The surface covered by this binder lay on a bacterial histidine phosphatase family protein, across a stretch of loops and helices bearing charged and aromatic side chains.

The target's sequence was: MRESPIVAKTLLILRHAKSSWNHPQLSDHARPLNTRGQKAAPRMGQLIYVEDLVPDVILSSTARRALETAEIVAEASGFAGEIIQLDDLYHGWPSDYLNVLRPLPDDIHIALVVGHNPGVEALLEILTDETEPMPTAALAHLKLPINSWNQLTDETEGELLNLWRPRGLPG

The starting minibinder had 76 residues: TLEELLKQDPFYPGGIWEDGKFVDYVELYEKTKNMTKEELEAYIAEVEAEMKANPEDKFYYKAILSFLQYRLLRLR

The two are predicted to dock like this:
Amino acid sequence: MRESPIVAKTLLILRHAKSSWNHPQLSDHARPLNTRGQKAAPRMGQLIYVEDLVPDVILSSTARRALETAEIVAEASGFAGEIIQLDDLYHGWPSDYLNVLRPLPDDIHIALVVGHNPGVEALLEILTDETEPMPTAALAHLKLPINSWNQLTDETEGELLNLWRPRGLPG
Amino acid sequence: TLEELLKQDPFYPGGIWEDGKFVDYVELYEKTKNMTKEELEAYIAEVEAEMKANPEDKFYYKAILSFLQYRLLRLR
């Protein structure tokens, strides 16, 4: 059977890499990555490159741990654009993600969002009906059956194509 | 359980500081554990209204709302 000619959008959902709790003087927003997170983030960026999933845009929470993750992934994947930093994705809930994705231009085909639990797990669940755990640095690869980002709603029936974790990567 | 919930970022180790305010997830759990779905929805709406009225404390309220929305999702 021939596949539908519908042009799809790709959404990558990345939970920030593991953060440090060894800085009690810092606000939560300011907590940096720990050593394990510093090692995991470039591996996820390399995966994005190898899988031919280099995004057209990266949208990140402004929390230090998310932005550090996004920056490391951008460098390791070969992403050449600017990372869009959005306070709304800090402690974001699915509606926050949908609100920042919906205005994207239609020439954006692959969008990467970098954020936090429980919101990223909830976003995955709302878009795909999958209740998969997303540990730190987990990357979800979604196919969205839309040809324009402004069609994205909480009723969009996306498909989870892959869920990668740094621990489960080959090599 | 509350103990399992508090082991997960962002709820670990039971509270976080946002802009000089403490979000106490143990206290939030205790306050909400016996709420019905409708009561929790009403509380969420109250916190949303407070956030709108206090934009300088947005991160504080978003941290609270993230917890409450997660609780609501689990009530189904």

All the structures and outcomes here came from computation, and none was measured in an experiment. Each design was made from the best so far, the parent sequence, and its replacements were carried forward only if it came out ahead.

We begin with A45E, which left predicted affinity about the same. This position in the binder's third helix had no lasting contact with the target as either alanine or glutamate.

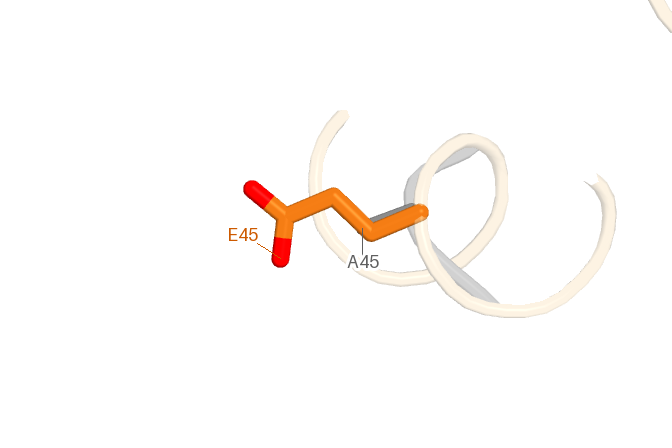
A45E is shown with the old side chain gray and the new one orange; target residues, blue in close-ups, are too distant to appear. The close-ups each come from a single predicted structure, whose polar contacts are dashed; a bond that most other predictions lack is treated as absent in the text.

D9L+I16V+F59P+Q69R came out behind in the prediction. Leucine gave up the binder loop's hydrogen bond to target Ser19 and salt bridge to Arg31. Proline, a poor helix former, lost most of the fourth helix's packing against target His29, Asp87 and Tyr90. Either could have hurt, while the other replacements kept their partners.

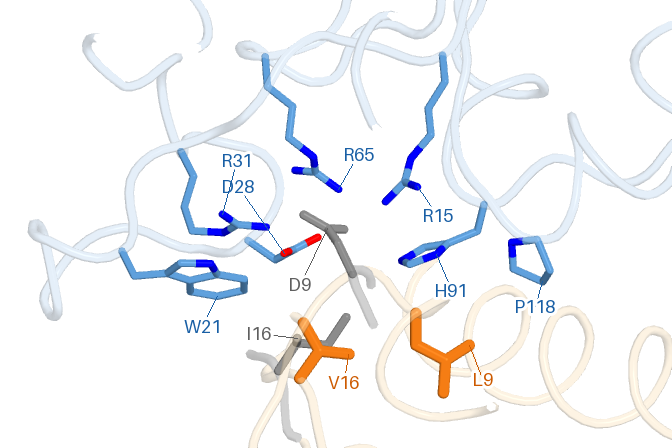
D9L and I16V are shown with target Trp21, Asp28, Arg31 and Pro118.

With E18H, predicted affinity decreased sharply. Glu18, on the binder's first strand, had hydrogen-bonded to target Tyr90, despite sitting near the like charge of Asp28. The histidine variant could not be placed reliably, so its contacts offered no explanation.

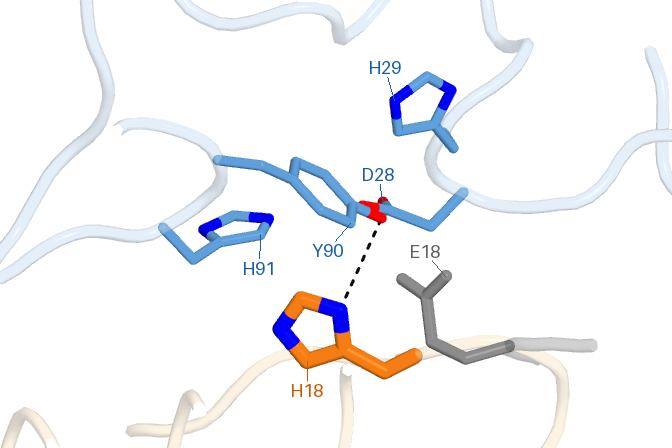
E18H is shown with target Asp28, His29, Tyr90 and His91.

Q8E+P10D came out ahead in the prediction and became the parent sequence. Binder Glu8 formed a salt bridge to target Arg15. In the binder's loop, Pro10 had rested against target His91, whereas aspartate paired with Arg15 and Arg65 and hydrogen-bonded to His16, His116 and the Asn117 backbone. Carboxylates plausibly suited this cluster of arginines and histidines, though neither replacement was tested alone.

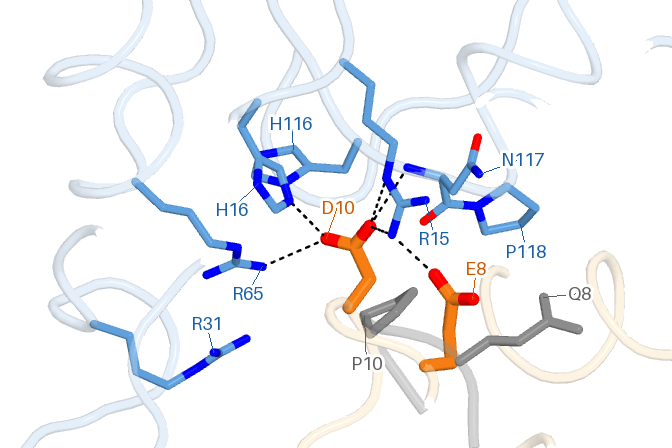
Q8E+P10D is shown with target Arg15, His16, Arg65 and His116.

P13E lowered predicted affinity. Both side chains lay against target Trp21, but binder Asp10 lost its hydrogen bond to target His116. Proline's rigidity may have helped hold the loop in shape.

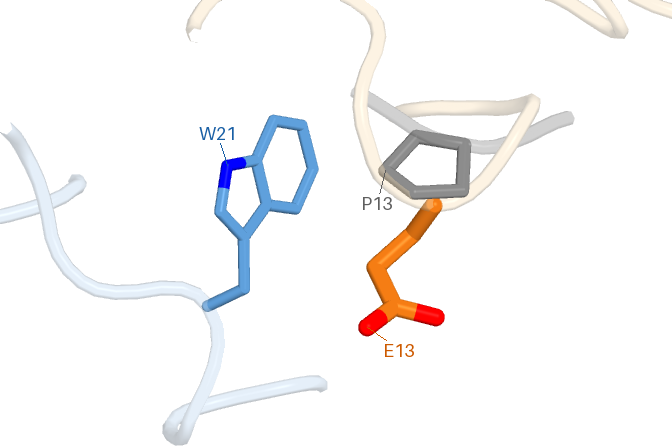
P13E appears beside target Trp21.

L6K+I16L+E18R+Q69D fell far behind in the prediction. The binder shifted, and its position 69 traded contact with target Trp93 for a place near Asp154, a like charge. Binder Arg18 bonded to the target backbone at Asp87 and Tyr90. Repulsion may have contributed, but no single cause could be separated out.

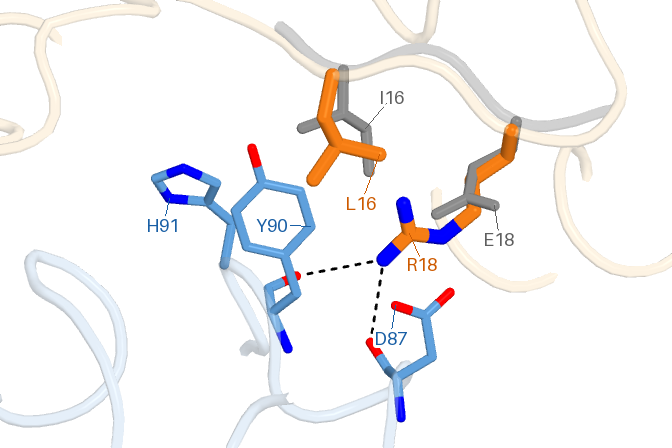
E18R and I16L appear with target Asp87, Tyr90 and His91, the old binder laid onto the new pose.

After D9E, predicted affinity decreased. Glutamate kept the hydrogen bonds to target Ser19 but lost the salt bridge to Lys18 and the bond to Arg31. The charge was unchanged, so the extra length probably fitted this site less well.

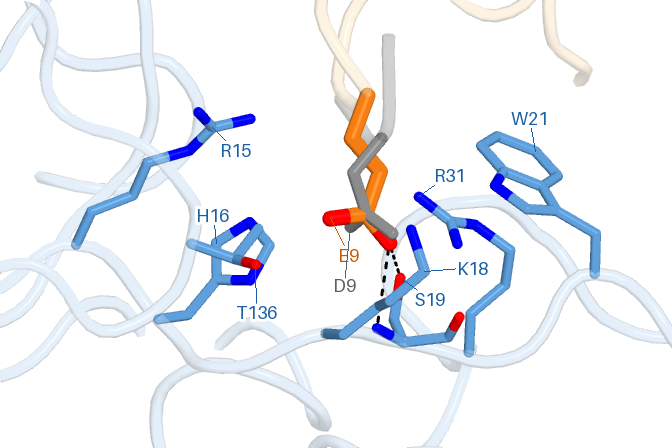
D9E is shown with target Lys18, Ser19, Arg31 and Thr136.

L73N brought a large decrease in predicted affinity. Leucine, in the binder's fourth helix, had only grazed target Pro118 and Glu125, and asparagine met Trp93. Those contacts did not explain so large a loss, though asparagine's weaker preference for helices may have mattered.

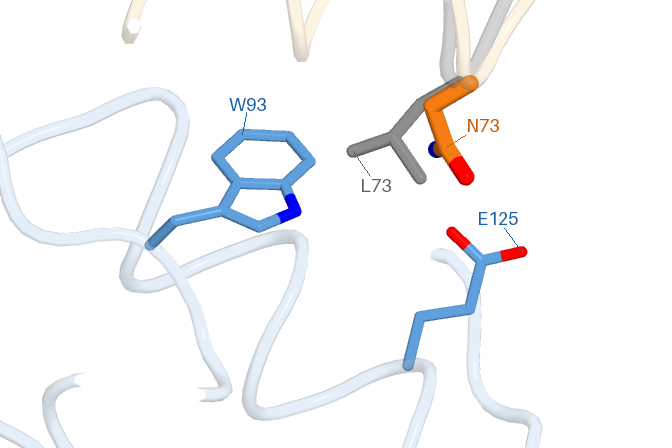
L73N appears with target Trp93 and Glu125, the old binder laid onto the new pose.

L6V+I16V+E18N+F59Y finished about level in the prediction. Binder Asn18 removed the like charge near target Asp28 and kept a hydrogen bond to Tyr90, while binder Tyr59 added bonds to target His29 and Asp87. Losses elsewhere, including binder Lys62's salt bridge to target Asp96, may have offset these gains.

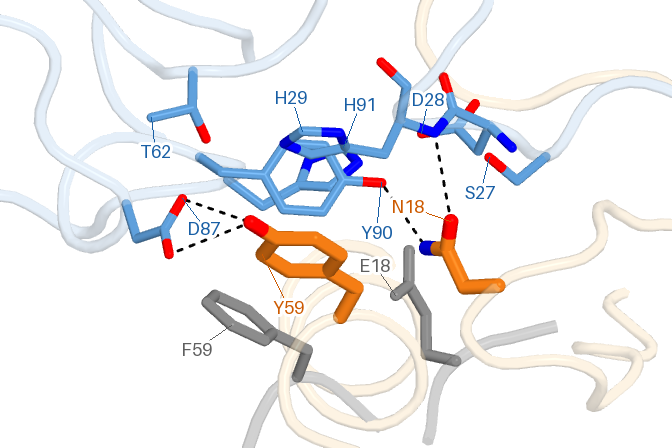
E18N and F59Y are shown with target Asp28, His29, Asp87 and Tyr90.

The prediction put K62Y far behind. Lysine had reached from the fourth helix to pair with target Asp96 and bond to the backbone of Asp88 and Tyr90. Tyrosine managed only a hydrogen bond to Asp88, suggesting that this acidic patch preferred a flexible, positive side chain.

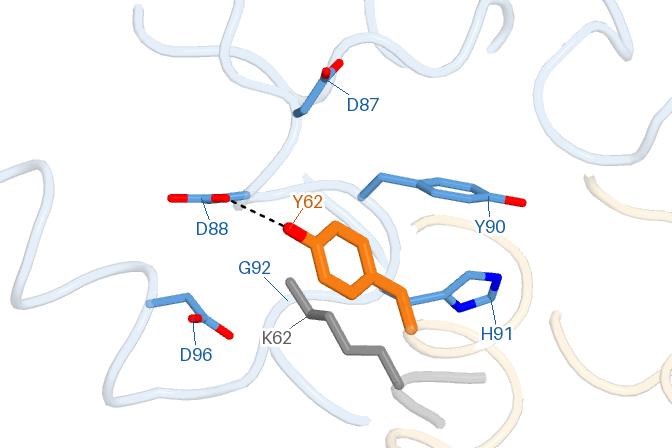
K62Y is shown with target Asp88, Tyr90 and Asp96.

S66T cut predicted affinity steeply. Serine had only brushed target His91 and Pro118, whereas threonine bonded to the His91 backbone and leaned on Pro118, so the local contacts did not account for the drop. Farther along, binder Arg76 lost its salt bridge to target Glu125.

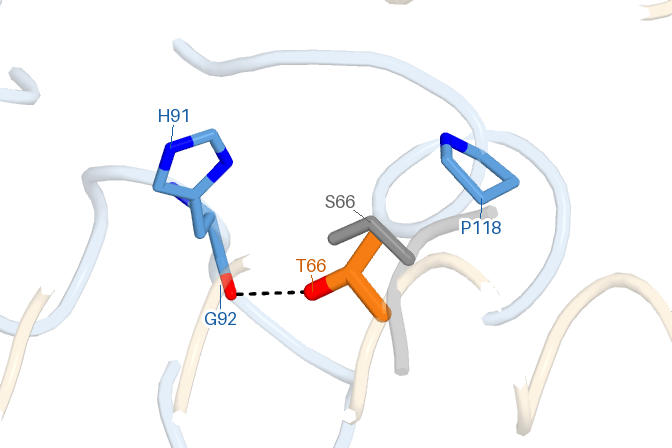
S66T appears with target His91, Gly92 and Pro118.

D9L, this time alone, came out behind in the prediction. Leucine abandoned aspartate's polar contacts with target Lys18, Ser19 and Arg31 and settled against Asn117 and Pro118. The binder moved, and its Glu8 and Asp10 both lost their bridges to target Arg15. Together with D9E, this suggested that a short carboxylate positioned the loop.

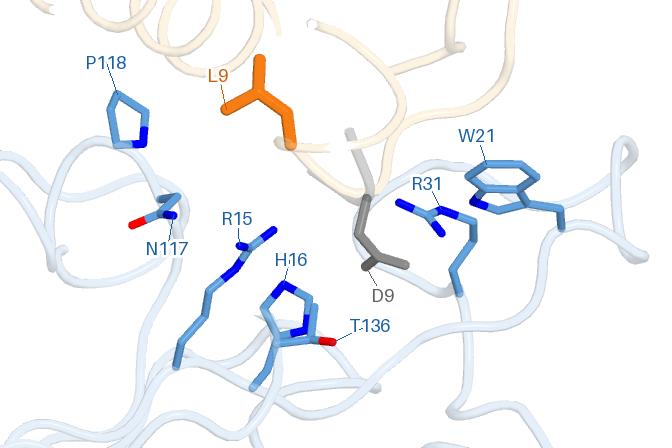
D9L is shown with target Arg15, Arg31, Asn117 and Pro118.

With Q69N, predicted affinity increased, and the replacement joined the parent sequence. The shorter amide lay against target Trp93, as glutamine had. A new salt bridge appeared between binder Arg74 and target Glu121, so the benefit may have been indirect.

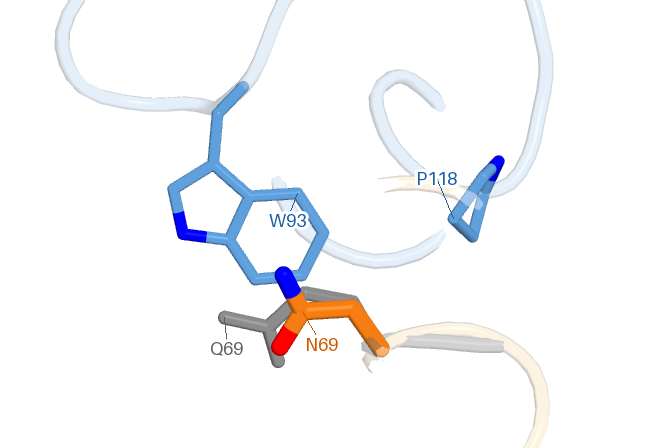
Q69N appears with target Trp93 and Pro118.

Y70I landed far behind in the prediction. Both residues touched target Pro118, but elsewhere the binder lost contacts with target Trp21, Arg31 and His91 while gaining others. A branched side chain may have been a poor substitute for a flat ring, though the contacts left this unsettled.

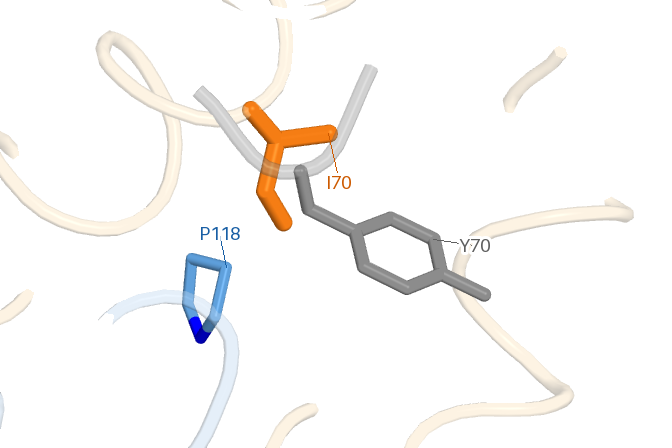
Y70I appears beside target Pro118.

T1V+K58Y+F59Y+Y70F raised predicted affinity, and all four replacements were kept. The binder shifted, with its Phe70 against target Trp93, Pro94 and Ile126, a plausible home for a nonpolar ring. Binder Tyr59 added hydrogen bonds to target His29 and Asp87. Binder positions 58 and 8 lost their salt bridges, and Val1 stayed clear of the target. F59Y had also appeared in a level design, so the credit belonged to the set.

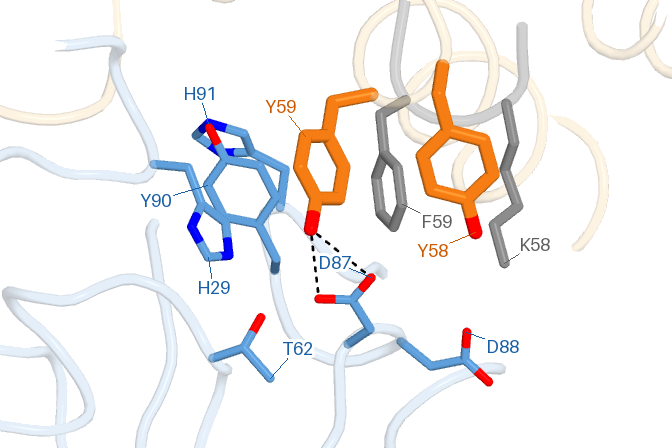
F59Y and K58Y are shown with target His29, Asp87, Asp88 and Tyr90.

For D10Y+Y59N+K62R+S66Y, predicted affinity decreased greatly. The binder moved again, its position 10 lost the bridges to target Arg15 and Arg65, and its Asn59 made no lasting contact. Binder Arg62 paired with target Asp96, and binder Tyr66 spread between target His91 and Gly119, but these gains apparently could not compensate.

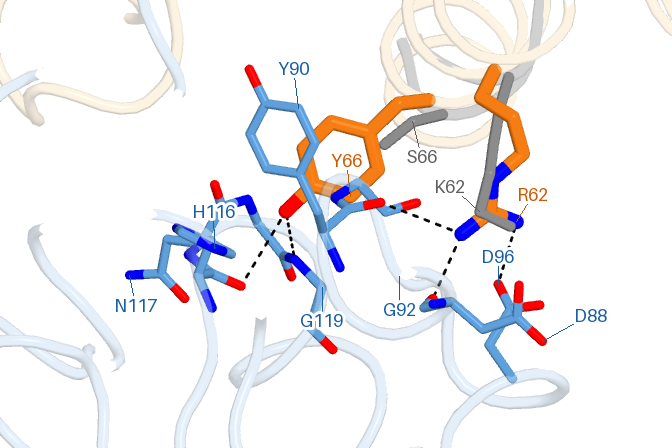
S66Y and K62R appear with target Asp88, His91, Asp96 and Pro118, the old binder laid onto the new pose.

L6W+D9E+S66Y+F67Y trailed far behind in the prediction. Binder position 66 exchanged its hydrogen bonds to target Trp93 and Asp96 for contacts around Asn117. The binder shifted, and its positions 25 and 67 left target Trp93. Bulk at position 66 was one suspect, but D9E had already hurt on its own.

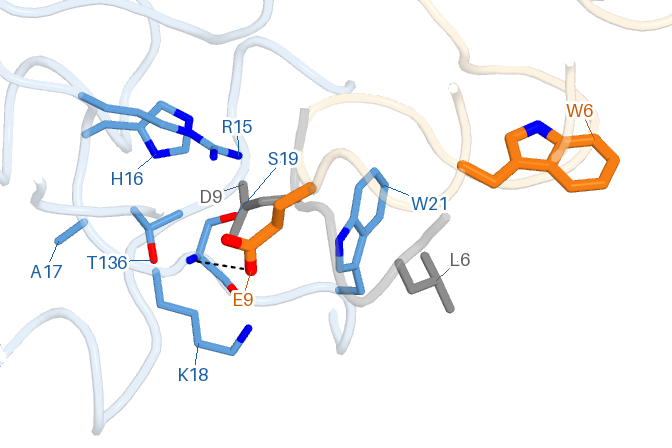
D9E and L6W are shown with target Lys18, Ser19, Trp21 and Thr136.

F11S+E18D+F67Y+R74K left predicted affinity essentially unchanged. Binder Asp18 still bonded to target Tyr90, and binder Tyr67 still met target Trp93, which may explain the tolerance. Binder position 11 moved from target Pro118 to Asn117, and position 74 lost its bridge to target Asp154.

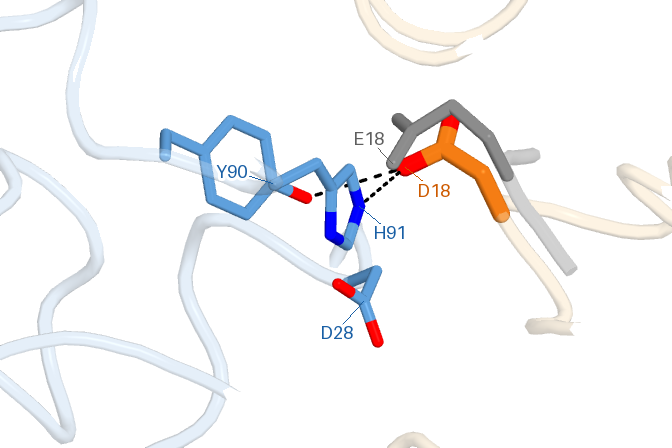
E18D is shown with target Asp28, Tyr90 and His91.

The best design therefore carried T1V+Q8E+P10D+K58Y+F59Y+Q69N+Y70F. It came out far ahead of the start in the prediction, with a confidently modelled interface.

Its sequence was: VLEELLKEDDFYPGGIWEDGKFVDYVELYEKTKNMTKEELEAYIAEVEAEMKANPEDYYYYKAILSFLNFRLLRLR

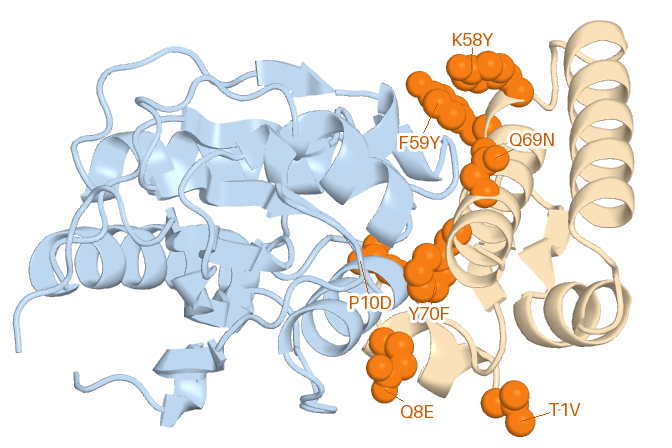
The whole final complex is shown with the target pale blue, the binder pale orange and the side chains that differ from the start as orange spheres.

So what did this target want? In the binder's loop, the predictions favored short acids: Asp9 for target Ser19 and Arg31, and Asp10, which arrived with Glu8, for target Arg15, His16 and Arg65. On the strand, binder position 18 seemed to need a side chain able to hydrogen-bond to target Tyr90, with glutamate retained and asparagine or aspartate tolerated in combinations.

Along the binder's fourth helix, they favored an aromatic ring at 59 against target His29 and Tyr90, lysine at 62 for the acidic patch, a small serine at 66, asparagine at 69, rings at 67 and 70 around target Trp93, and leucine at 73. They argued against giving the binder a longer or nonpolar residue at 9, glutamate in place of Pro13, histidine at 18, tyrosine at 62, added bulk at 66, isoleucine at 70 or asparagine at 73.